Mutating an antibody Fv against glutaredoxin

The target is glutaredoxin: MELRIYTKTLSSCPQCDLTCREAAKLEGVDVQVFEGIDLPENAHLLEAFKSRPAPLLSAPIVTVHDDEGNEVDSWAGFIPAKIKALA

The starting heavy and light variable domains, each numbered sequentially: VH: QVQLVQSGAEVKKPGASVKLSCKASGFSFSVPDLSWVRQAPGQGLEWMGEIIRIFGTTNYAQKFQGRVTITADTSTSTAYMELSSLRSEDTAVYYCARILKFVKTKGGFKAVEGFYSWGQGTLVTVSS VL: DIQMTQSPSSLSASVGDKVTITCHASQGISNYLAWYQQKPGKAPKPLIYAASSLHSGVPSRFSGGGSGADYTLTISSLQPEDFATYYCQQSNSYPWTFGQGTKVEIK

Computed backbone of the complex, before any changes:
């Protein structure tokens, strides 16, 4: 089980900070932080998230992957209940 | 264009301190997660420490513990590294280097992409 | 600390040659391995991350391989601009450590 957190980095993101700090409390779950979803070189990635059937429109973007690498959940913003449920 | 722009060269005497800056050009009220790496003349690269602002931590190599302080000022988008009690062997080029992606595991933190981008370097010369 | 040992320390090769540089870690590092190119007077330039992934803008003649404790950087067809010093670096365990460097000279 892996948690991937995509943060914006060019400007302040309090929800990114809260999400990463809550996720750092998890045990037995690898937490991968990817900074810079707002960087120009990542514009194609950000557009892909925005274009989903359930669009992910704000930072942080969070995806959850099983041990085979399949995405099993995703959300945008700070949702502490979803993070805690991974414990 | 996003760049790490470091302060200018410094000449110091043994026993002095130096405080280097690394401005994250193109950032607004934010500082990326950064490491400081040095390279003595004709030598290899040596990691000194880092600030992982997103987790609220700083980490220092044991060799520099007690002499190095790494800080960040988000209002100016600038990170700082201060090295005290300078010796002639501290003569080196000092780089700030950006960490873009890391993993927290049971075994600790890991940097997935190594150092994504580097500042231009600052030469610090320590001589009597 | 994890010691990183590169081989060879230096080499000379002709344009068009295949060049392979090896990096041995004193313990397994689970592919948390990066490669950098450095030219005199310049900051290191990232080439490879996660053992085998190419950084954006890096020519496809560069490739990385290996696993566990043993890793390689390969330049498939050496170009004049590739003469530089190459460093491996592990980011599996603090402190992050670098190999001693491999200087590649063009004949």
């Amino acid at each position: 089980m892996e948690l991937r957190i995509y943060t914006k980095t060019l400007s302040s993101c309090p929800q990114c900070d809260l999400t990463c700090r809550e996720a750092a409390k998890l045990e037995g779950v690898d937490v991968q932080v990817f900074e810079g979803i707002d960087l120009p070189e990542n514009a194609h990635l950000l557009e892909a998230f925005k274009s989903r059937p359930a669009p992910l429109l704000s930072a942080p973007i969070v995806t959850v992957h099983d041990d085979e690498g399949n995405e099993v959940d995703s959300w945008a913003g700070f949702i502490p209940a979803k993070i805690k449920a991974l414990a | 264009q996003v760049q790490l722009v470091q302060s200018g060269a410094e000449v110091k005497k043994p026993g002095a301190s130096v405080k280097l800056s690394c401005k994250a050009s193109g950032f607004s009220f934010s500082v990326p997660d950064l490491s400081w790496v040095r390279q003595a003349p004709g030598q290899g690269l040596e990691w000194m420490g880092e600030i992982i602002r997103i987790f609220g931590t700083t980490n220092y190599a044991q060799k520099f513990q007690g002499r190095v302080t790494i800080t960040a000022d988000t209002s100016t988008s600038t990170a700082y590294m201060e090295l005290s009690s300078l010796r002639s062997e501290d003569t080196a080029v000092y780089y700030c280097a950006r960490i873009l992606k890391f993993v927290k595991t049971k075994g600790g933190f890991k940097a997935v992409e190594g150092f994504y981008s580097w500042g231009q370097g600052t030469l610090v010369t320590v001589s009597s | 600390d994890i010691q990183m040992t590169q081989s060879p320390s230096s080499l000379s090769a002709s344009v068009g040659d295949k060049v392979t540089i090896t990096c041995h870690a004193s313990q397994g590092i689970s592919n948390y391995l990066a490669w950098y190119q450095q030219k005199p007077g310049k900051a290191p330039k990232p080439l490879i991350y996660a053992a085998s992934s190419l950084h954006s803008g890096v020519p496809s003649r560069f490739s990385g391989g290996g696993s566990g404790a043993d890793y390689t950087l390969t330049i498939s067809s050496l170009q004049p601009e590739d003469f530089a010093t190459y460093y491996c670096q592990q980011s599996n365990s603090y402190p992050w450590t670098f190999g001693q460097g491999t200087k590649v000279e063009i004949k």

Every structure here is a prediction, and every statement about binding is computed from those structures rather than measured.

1. What happens if we change heavy phenylalanine 55 to valine? The ring, in CDR-H2, rests against the target's Cys20, Ala24 and Val33. Computed binding goes down, and we keep the starting design. The candidate has no reliable placement on the target. Valine is probably too short to cover this hydrophobic patch between helix and strand.

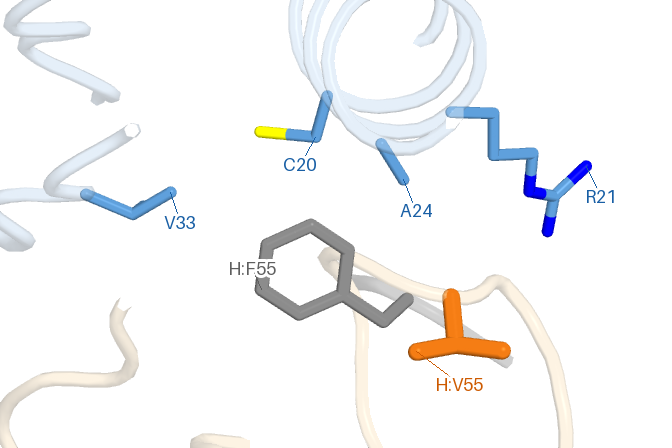
Heavy phenylalanine 55 to valine near target Cys20, Ala24 and Val33, with the old side chain gray, the new one orange and target residues blue. Dashes in these pictures mark polar contacts in a single prediction; the discussion ignores those that don't recur across predictions.

2. How about heavy lysine 104 to isoleucine, in CDR-H3? The lysine touches target Ala24, hydrogen-bonds to its backbone, and pairs backbone to backbone with Val31. Computed binding goes up, and this candidate becomes the current lead. Isoleucine gives up the bond to Ala24 but keeps the pairing and lies against Ala24, Val31 and Val33. Added hydrophobic contact may explain the gain, though neighboring contacts also shift.

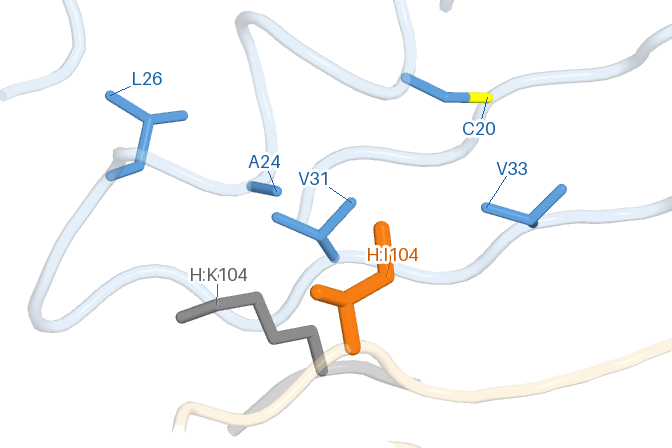
Heavy lysine 104 to isoleucine, with target Ala24, Val31 and Val33.

3. What do you expect from heavy leucine 100 to phenylalanine? This CDR-H3 leucine leans on target Glu35, and their backbones share a hydrogen bond. Computed binding drops sharply. No dependable complex emerges, so we can only guess that the rigid ring is hard to accommodate in this version of the loop.

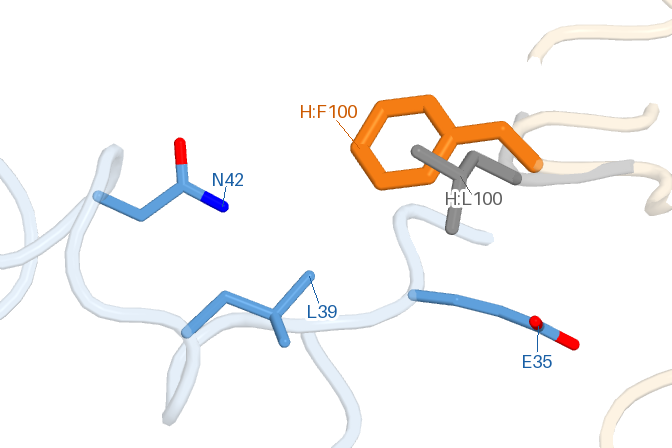
Heavy leucine 100 to phenylalanine, with target Glu35, Leu39 and Asn42.

4. And if we combine heavy leucine 100 to phenylalanine with heavy lysine 101 to phenylalanine? In the current lead, Leu100 meets target Glu35 and Lys101 meets target Phe34. Computed binding stays about level, and the lead stands. Phe100 keeps the backbone bond, while Phe101 spreads over target Gln32, Val33 and Phe34; heavy Val103 and Tyr116 each lose a contact. Compared with candidate 3, the second ring appears to offset the first, perhaps by covering more of the strand.

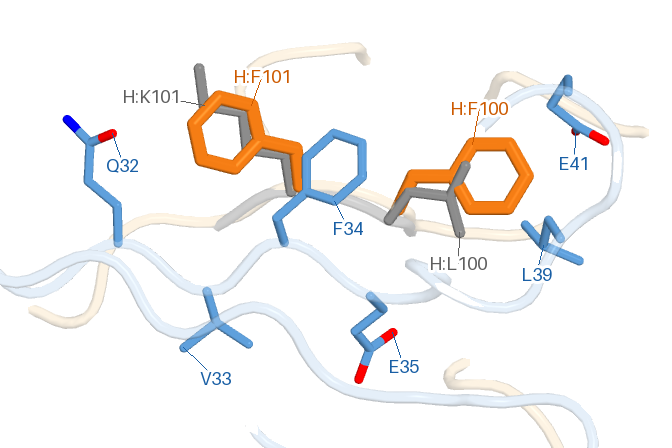
Heavy leucine 100 and lysine 101, both to phenylalanine, with target Gln32, Val33, Phe34 and Glu35.

5. What follows from heavy arginine 53 to histidine? This CDR-H2 arginine forms a salt bridge with Asp17 on the target's helix. Down goes computed binding. Histidine only grazes target Arg21, and heavy Val103 loses touch with Gln32. Shorter and mostly uncharged, histidine is presumably a poor partner for the aspartate.

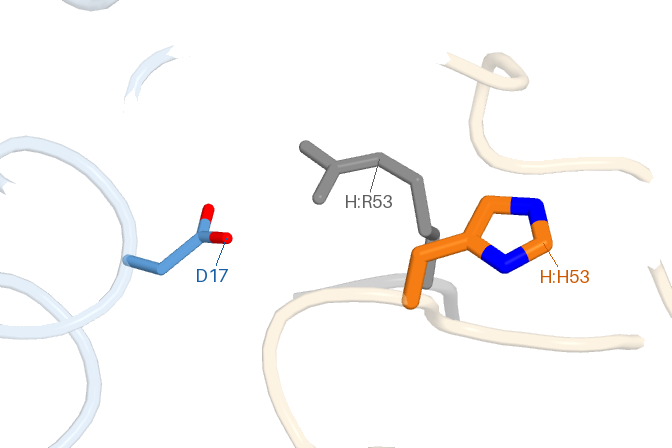
Heavy arginine 53 to histidine, with target Asp17.

6. Suppose we take heavy serine 30 to arginine, in CDR-H1? The serine hydrogen-bonds to the backbone of target Thr9 and touches Ser11. Computed binding goes down, with no trustworthy pose to inspect. A small hydroxyl can sit close to a loop's backbone, where a long arginine may find no room.

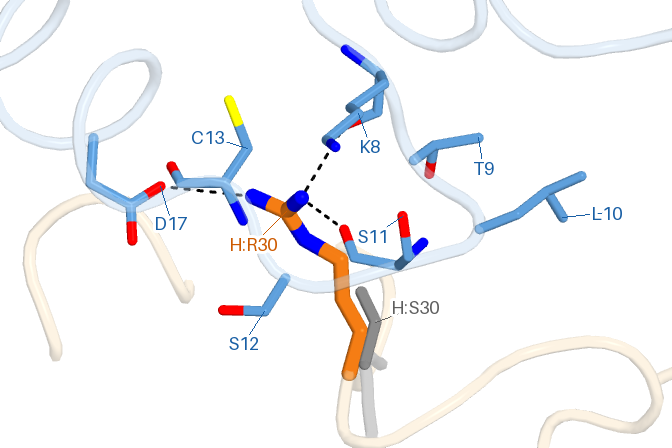
Heavy serine 30 to arginine, with target Thr9, Leu10, Ser11 and Ser12.

7. What does heavy isoleucine 104 to leucine do? Isoleucine contacts target Ala24, Val31 and Val33 and pairs with the Val31 backbone. Computed binding falls steeply, and the candidate's placement is uncertain. These side chains are isomers, so hydrophobicity alone cannot be what counts. Leucine branches farther from the backbone, and that shape may fit badly here.

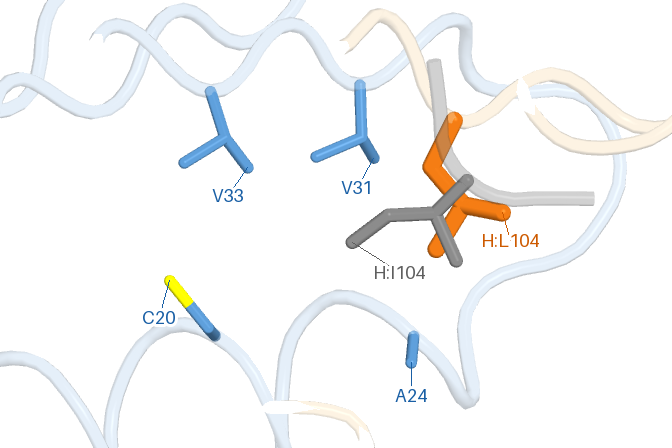
Heavy isoleucine 104 to leucine, with target Ala24, Val31 and Val33.

8. Where does heavy lysine 101 to isoleucine take us? The lysine lies against Phe34 on the target's strand. Computed binding rises, giving us a new current lead. Isoleucine touches both Gln32 and Phe34, and heavy Val2 picks up target Leu10. A hydrophobic, beta-branched residue plausibly suits both the aromatic neighbor and the extended shape of this stretch of CDR-H3.

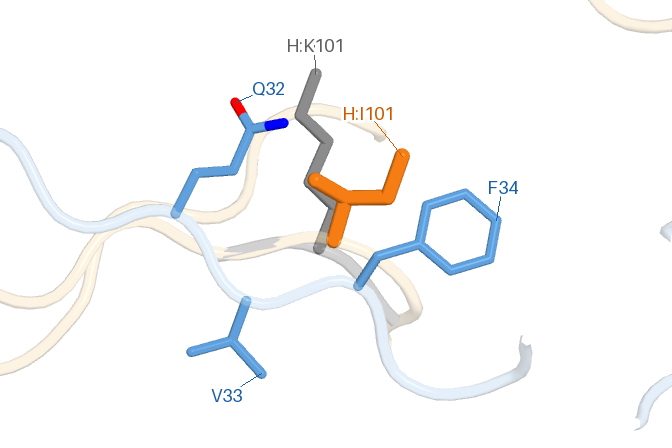
Heavy lysine 101 to isoleucine, with target Gln32, Val33 and Phe34.

9. How does heavy isoleucine 54 to leucine fare? This CDR-H2 residue touches target Cys20 and has a backbone hydrogen bond to Arg21. Computed binding goes down. Leucine keeps both interactions and adds contact with Asp17, while heavy Lys106 parts from target Glu27. These contacts do not clearly explain the decline.

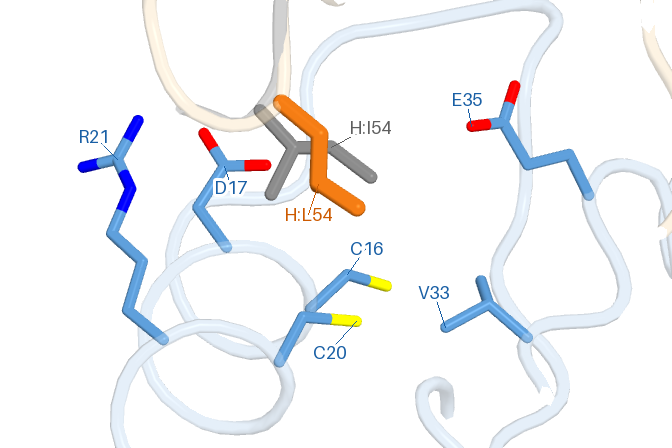
Heavy isoleucine 54 to leucine, with target Asp17, Cys20 and Arg21.

10. What about heavy threonine 105 to asparagine? In the current lead, this CDR-H3 threonine makes no consistent contact with the target. Computed binding goes down a long way, and no pose can be trusted. Contacts offer no explanation, but threonine favors an extended backbone and may help hold the loop in shape.

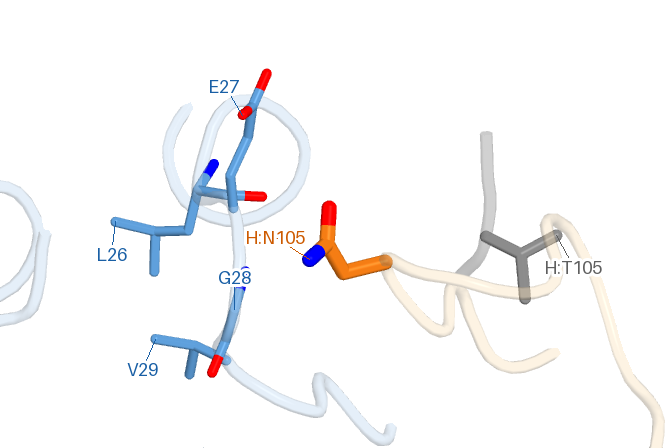
Heavy threonine 105 to asparagine, laid onto the earlier design's pose, with target Leu26, Glu27, Gly28 and Val29.

11. What would you predict for heavy isoleucine 104 to serine? Recall that isoleucine sits against target Ala24, Val31 and Val33. Computed binding declines. The antibody adopts a different pose, in which serine hydrogen-bonds to target Asp30. Serine likely has too little nonpolar surface to hold the loop in its former place.

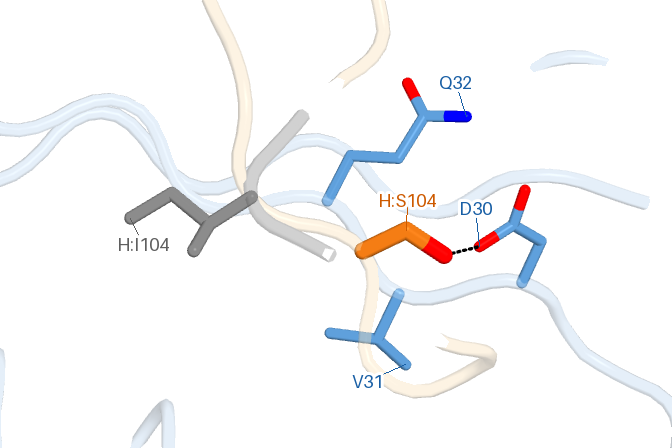
Heavy isoleucine 104 to serine, with the old binder laid onto the new pose beside target Asp30, Val31 and Gln32.

12. What if heavy aspartate 33 to tyrosine comes together with heavy isoleucine 54 to leucine? Asp33, in CDR-H1, touches target Glu35 despite their like charges, and Ile54 contacts target Cys20 and Arg21. Computed binding plunges, leaving no credible pose. Leu54 alone cost less in candidate 9, so tyrosine seems to add harm in this pairing, perhaps through its bulk.

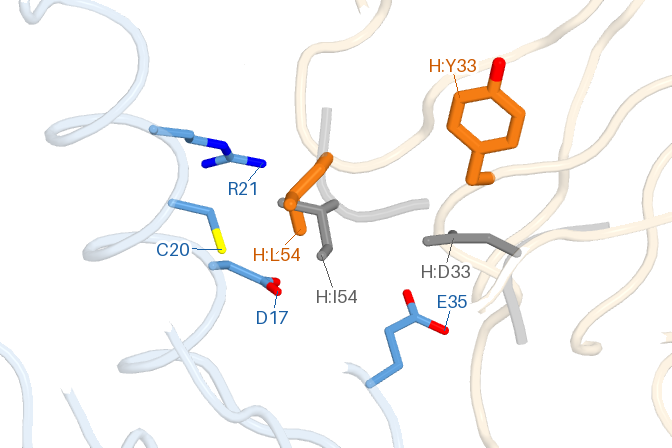
Heavy aspartate 33 to tyrosine and isoleucine 54 to leucine, with target Asp17, Cys20, Arg21 and Glu35.

13. What comes of heavy proline 32 to leucine? The proline only brushes target Thr9. Computed binding goes far down, and the complex cannot be placed reliably. So light a contact hardly explains that. Proline restricts the backbone, and CDR-H1 may depend on that restraint.

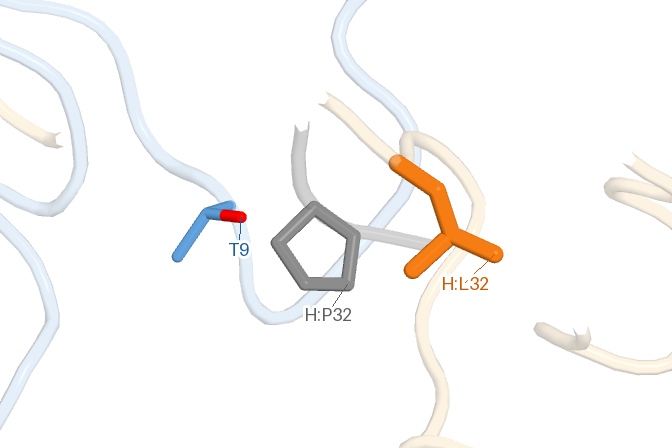
Heavy proline 32 to leucine, with target Thr9.

14. How about heavy leucine 100 to arginine along with heavy tyrosine 116 to phenylalanine? Leu100 contacts target Glu35, and Tyr116 hydrogen-bonds to target Glu41. Computed binding goes up, and both mutations enter the current lead. Arg100 keeps the backbone bond to Glu35, touches Phe34, forms a salt bridge with Glu41 and hydrogen-bonds to Asn42. Phe116 still touches Glu41, which gains a second salt bridge from heavy Arg98. Positive charge should suit this acidic loop, but this candidate alone cannot divide the credit.

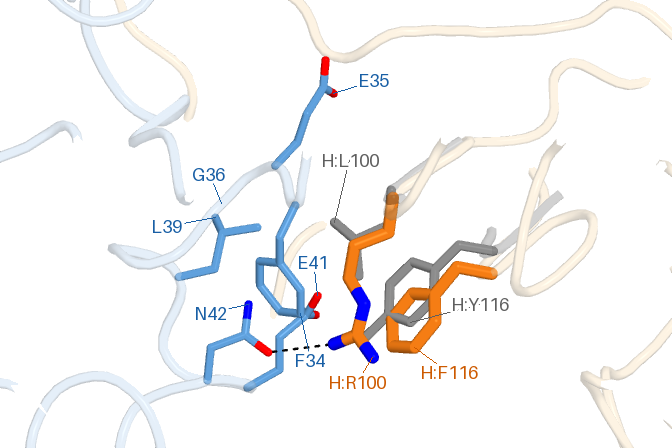
Heavy leucine 100 to arginine and tyrosine 116 to phenylalanine, with target Phe34, Glu35, Glu41 and Asn42.

15. What happens now with heavy isoleucine 104 to lysine, the starting residue? Isoleucine currently touches target Ala24 and Val31 and pairs with the Val31 backbone. Computed binding climbs, and this becomes the current lead. Lysine retains the Ala24 contact and the pairing. Elsewhere, heavy Phe55 regains target Val33, and heavy Ser28 moves its backbone bond from target Leu10 to Thr9. Local contacts do not explain the reversal of candidate 2; the preference here apparently depends on the rest of the interface.

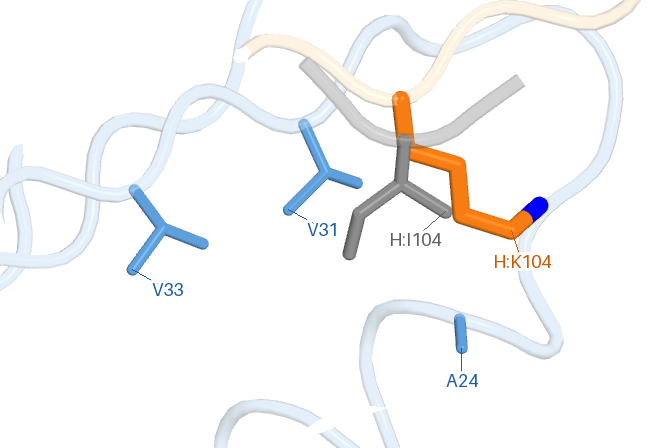
Heavy isoleucine 104 to lysine, with target Ala24, Val31 and Val33.

16. Suppose we pair heavy aspartate 33 to arginine with heavy phenylalanine 55 to valine? Asp33 touches target Glu35 and has a backbone hydrogen bond to it, while Phe55 covers target Cys20, Ala24 and Val33. Computed binding drops heavily. Arg33 keeps the backbone bond but forms no salt bridge, and Val55 reaches only Cys20. Lost hydrophobic cover would agree with candidate 1, though we cannot isolate the arginine's share.

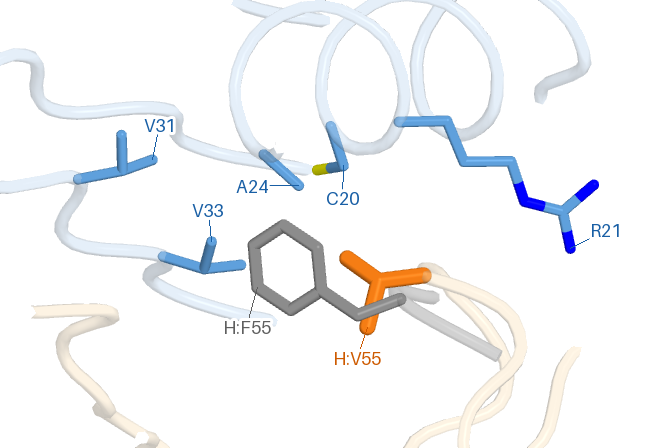
Heavy phenylalanine 55 to valine, with target Cys20, Ala24 and Val33.

17. And heavy isoleucine 54 to leucine with heavy threonine 105 to asparagine? Ile54 touches target Cys20, and Thr105 now touches target Asp30. Computed binding falls a great deal, with no dependable pose. Each mutation was unfavorable alone in an earlier lead, so both may contribute, possibly because each removes a beta-branched side chain.

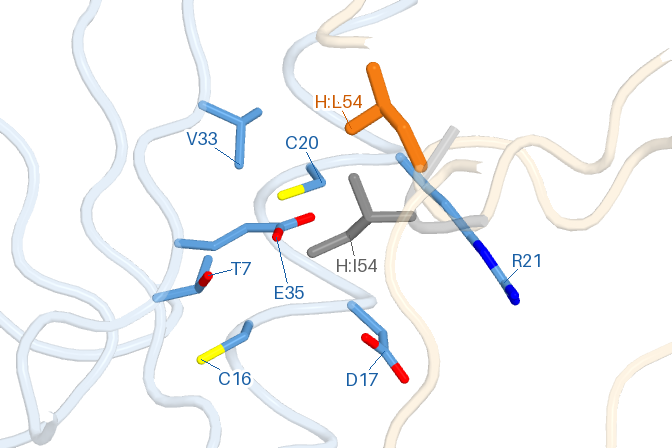
Heavy isoleucine 54 to leucine, with target Asp17, Cys20 and Arg21.

18. What does heavy arginine 100 to leucine do, with Phe116 left in place? Arginine engages target Phe34, Glu35, Glu41 and Asn42. Computed binding goes sharply down. Leucine holds only Glu35; heavy Arg98 also loses its salt bridge to Glu41, and heavy Ser28 lets go of Thr9 and Leu10. This isolates Arg100 as important in this background, probably because its reach and charge secure the acidic loop.

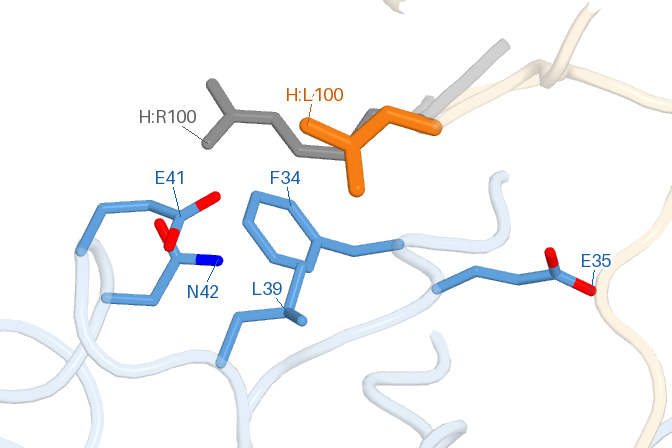
Heavy arginine 100 to leucine, with target Phe34, Glu35, Glu41 and Asn42.

The best design overall is candidate 15, with a confidently predicted interface and computed binding far above the start. It carries three heavy mutations, leucine 100 to arginine, lysine 101 to isoleucine and tyrosine 116 to phenylalanine, and an unchanged light chain.

Its sequence: VH: QVQLVQSGAEVKKPGASVKLSCKASGFSFSVPDLSWVRQAPGQGLEWMGEIIRIFGTTNYAQKFQGRVTITADTSTSTAYMELSSLRSEDTAVYYCARIRIFVKTKGGFKAVEGFFSWGQGTLVTVSS VL: DIQMTQSPSSLSASVGDKVTITCHASQGISNYLAWYQQKPGKAPKPLIYAASSLHSGVPSRFSGGGSGADYTLTISSLQPEDFATYYCQQSNSYPWTFGQGTKVEIK

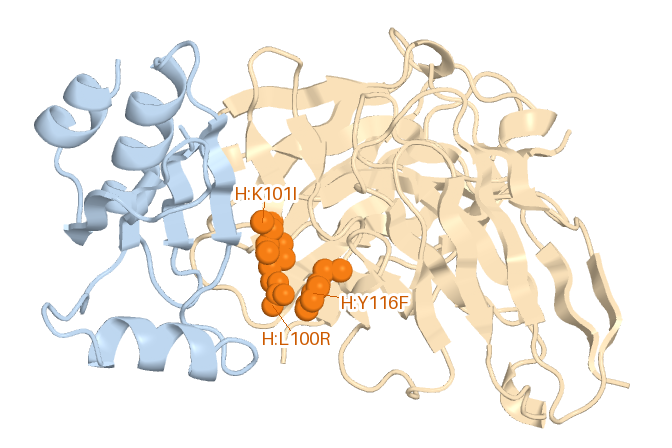
The whole final complex, with the target pale blue, the binder pale orange and the side chains that differ from the start as orange spheres.

So what does this target want? The predictions favor a heavy CDR-H3 that runs along its strand, with the backbones of heavy 100, 102 and 104 bonded to target Glu35, Val33 and Val31. They favor a hydrophobic residue at heavy 101, such as isoleucine, against target Phe34, and a ring at heavy 55 over target Cys20, Ala24 and Val33. The target's acids are best met by arginine, at heavy 53 for Asp17 and at heavy 100, joined by Arg98, for Glu41. Heavy 104 takes lysine or isoleucine depending on context, with lysine preferred in the final design.

The predictions disfavor shrinking heavy Phe55, putting arginine at heavy 30, and placing leucine or serine at heavy 104. They also favor keeping heavy Pro32, Ile54 and Thr105, whose value may lie more in shape than in contacts. Heavy Asp33 was replaced only alongside unfavorable mutations, so whether its like charge beside target Glu35 can be usefully removed remains open.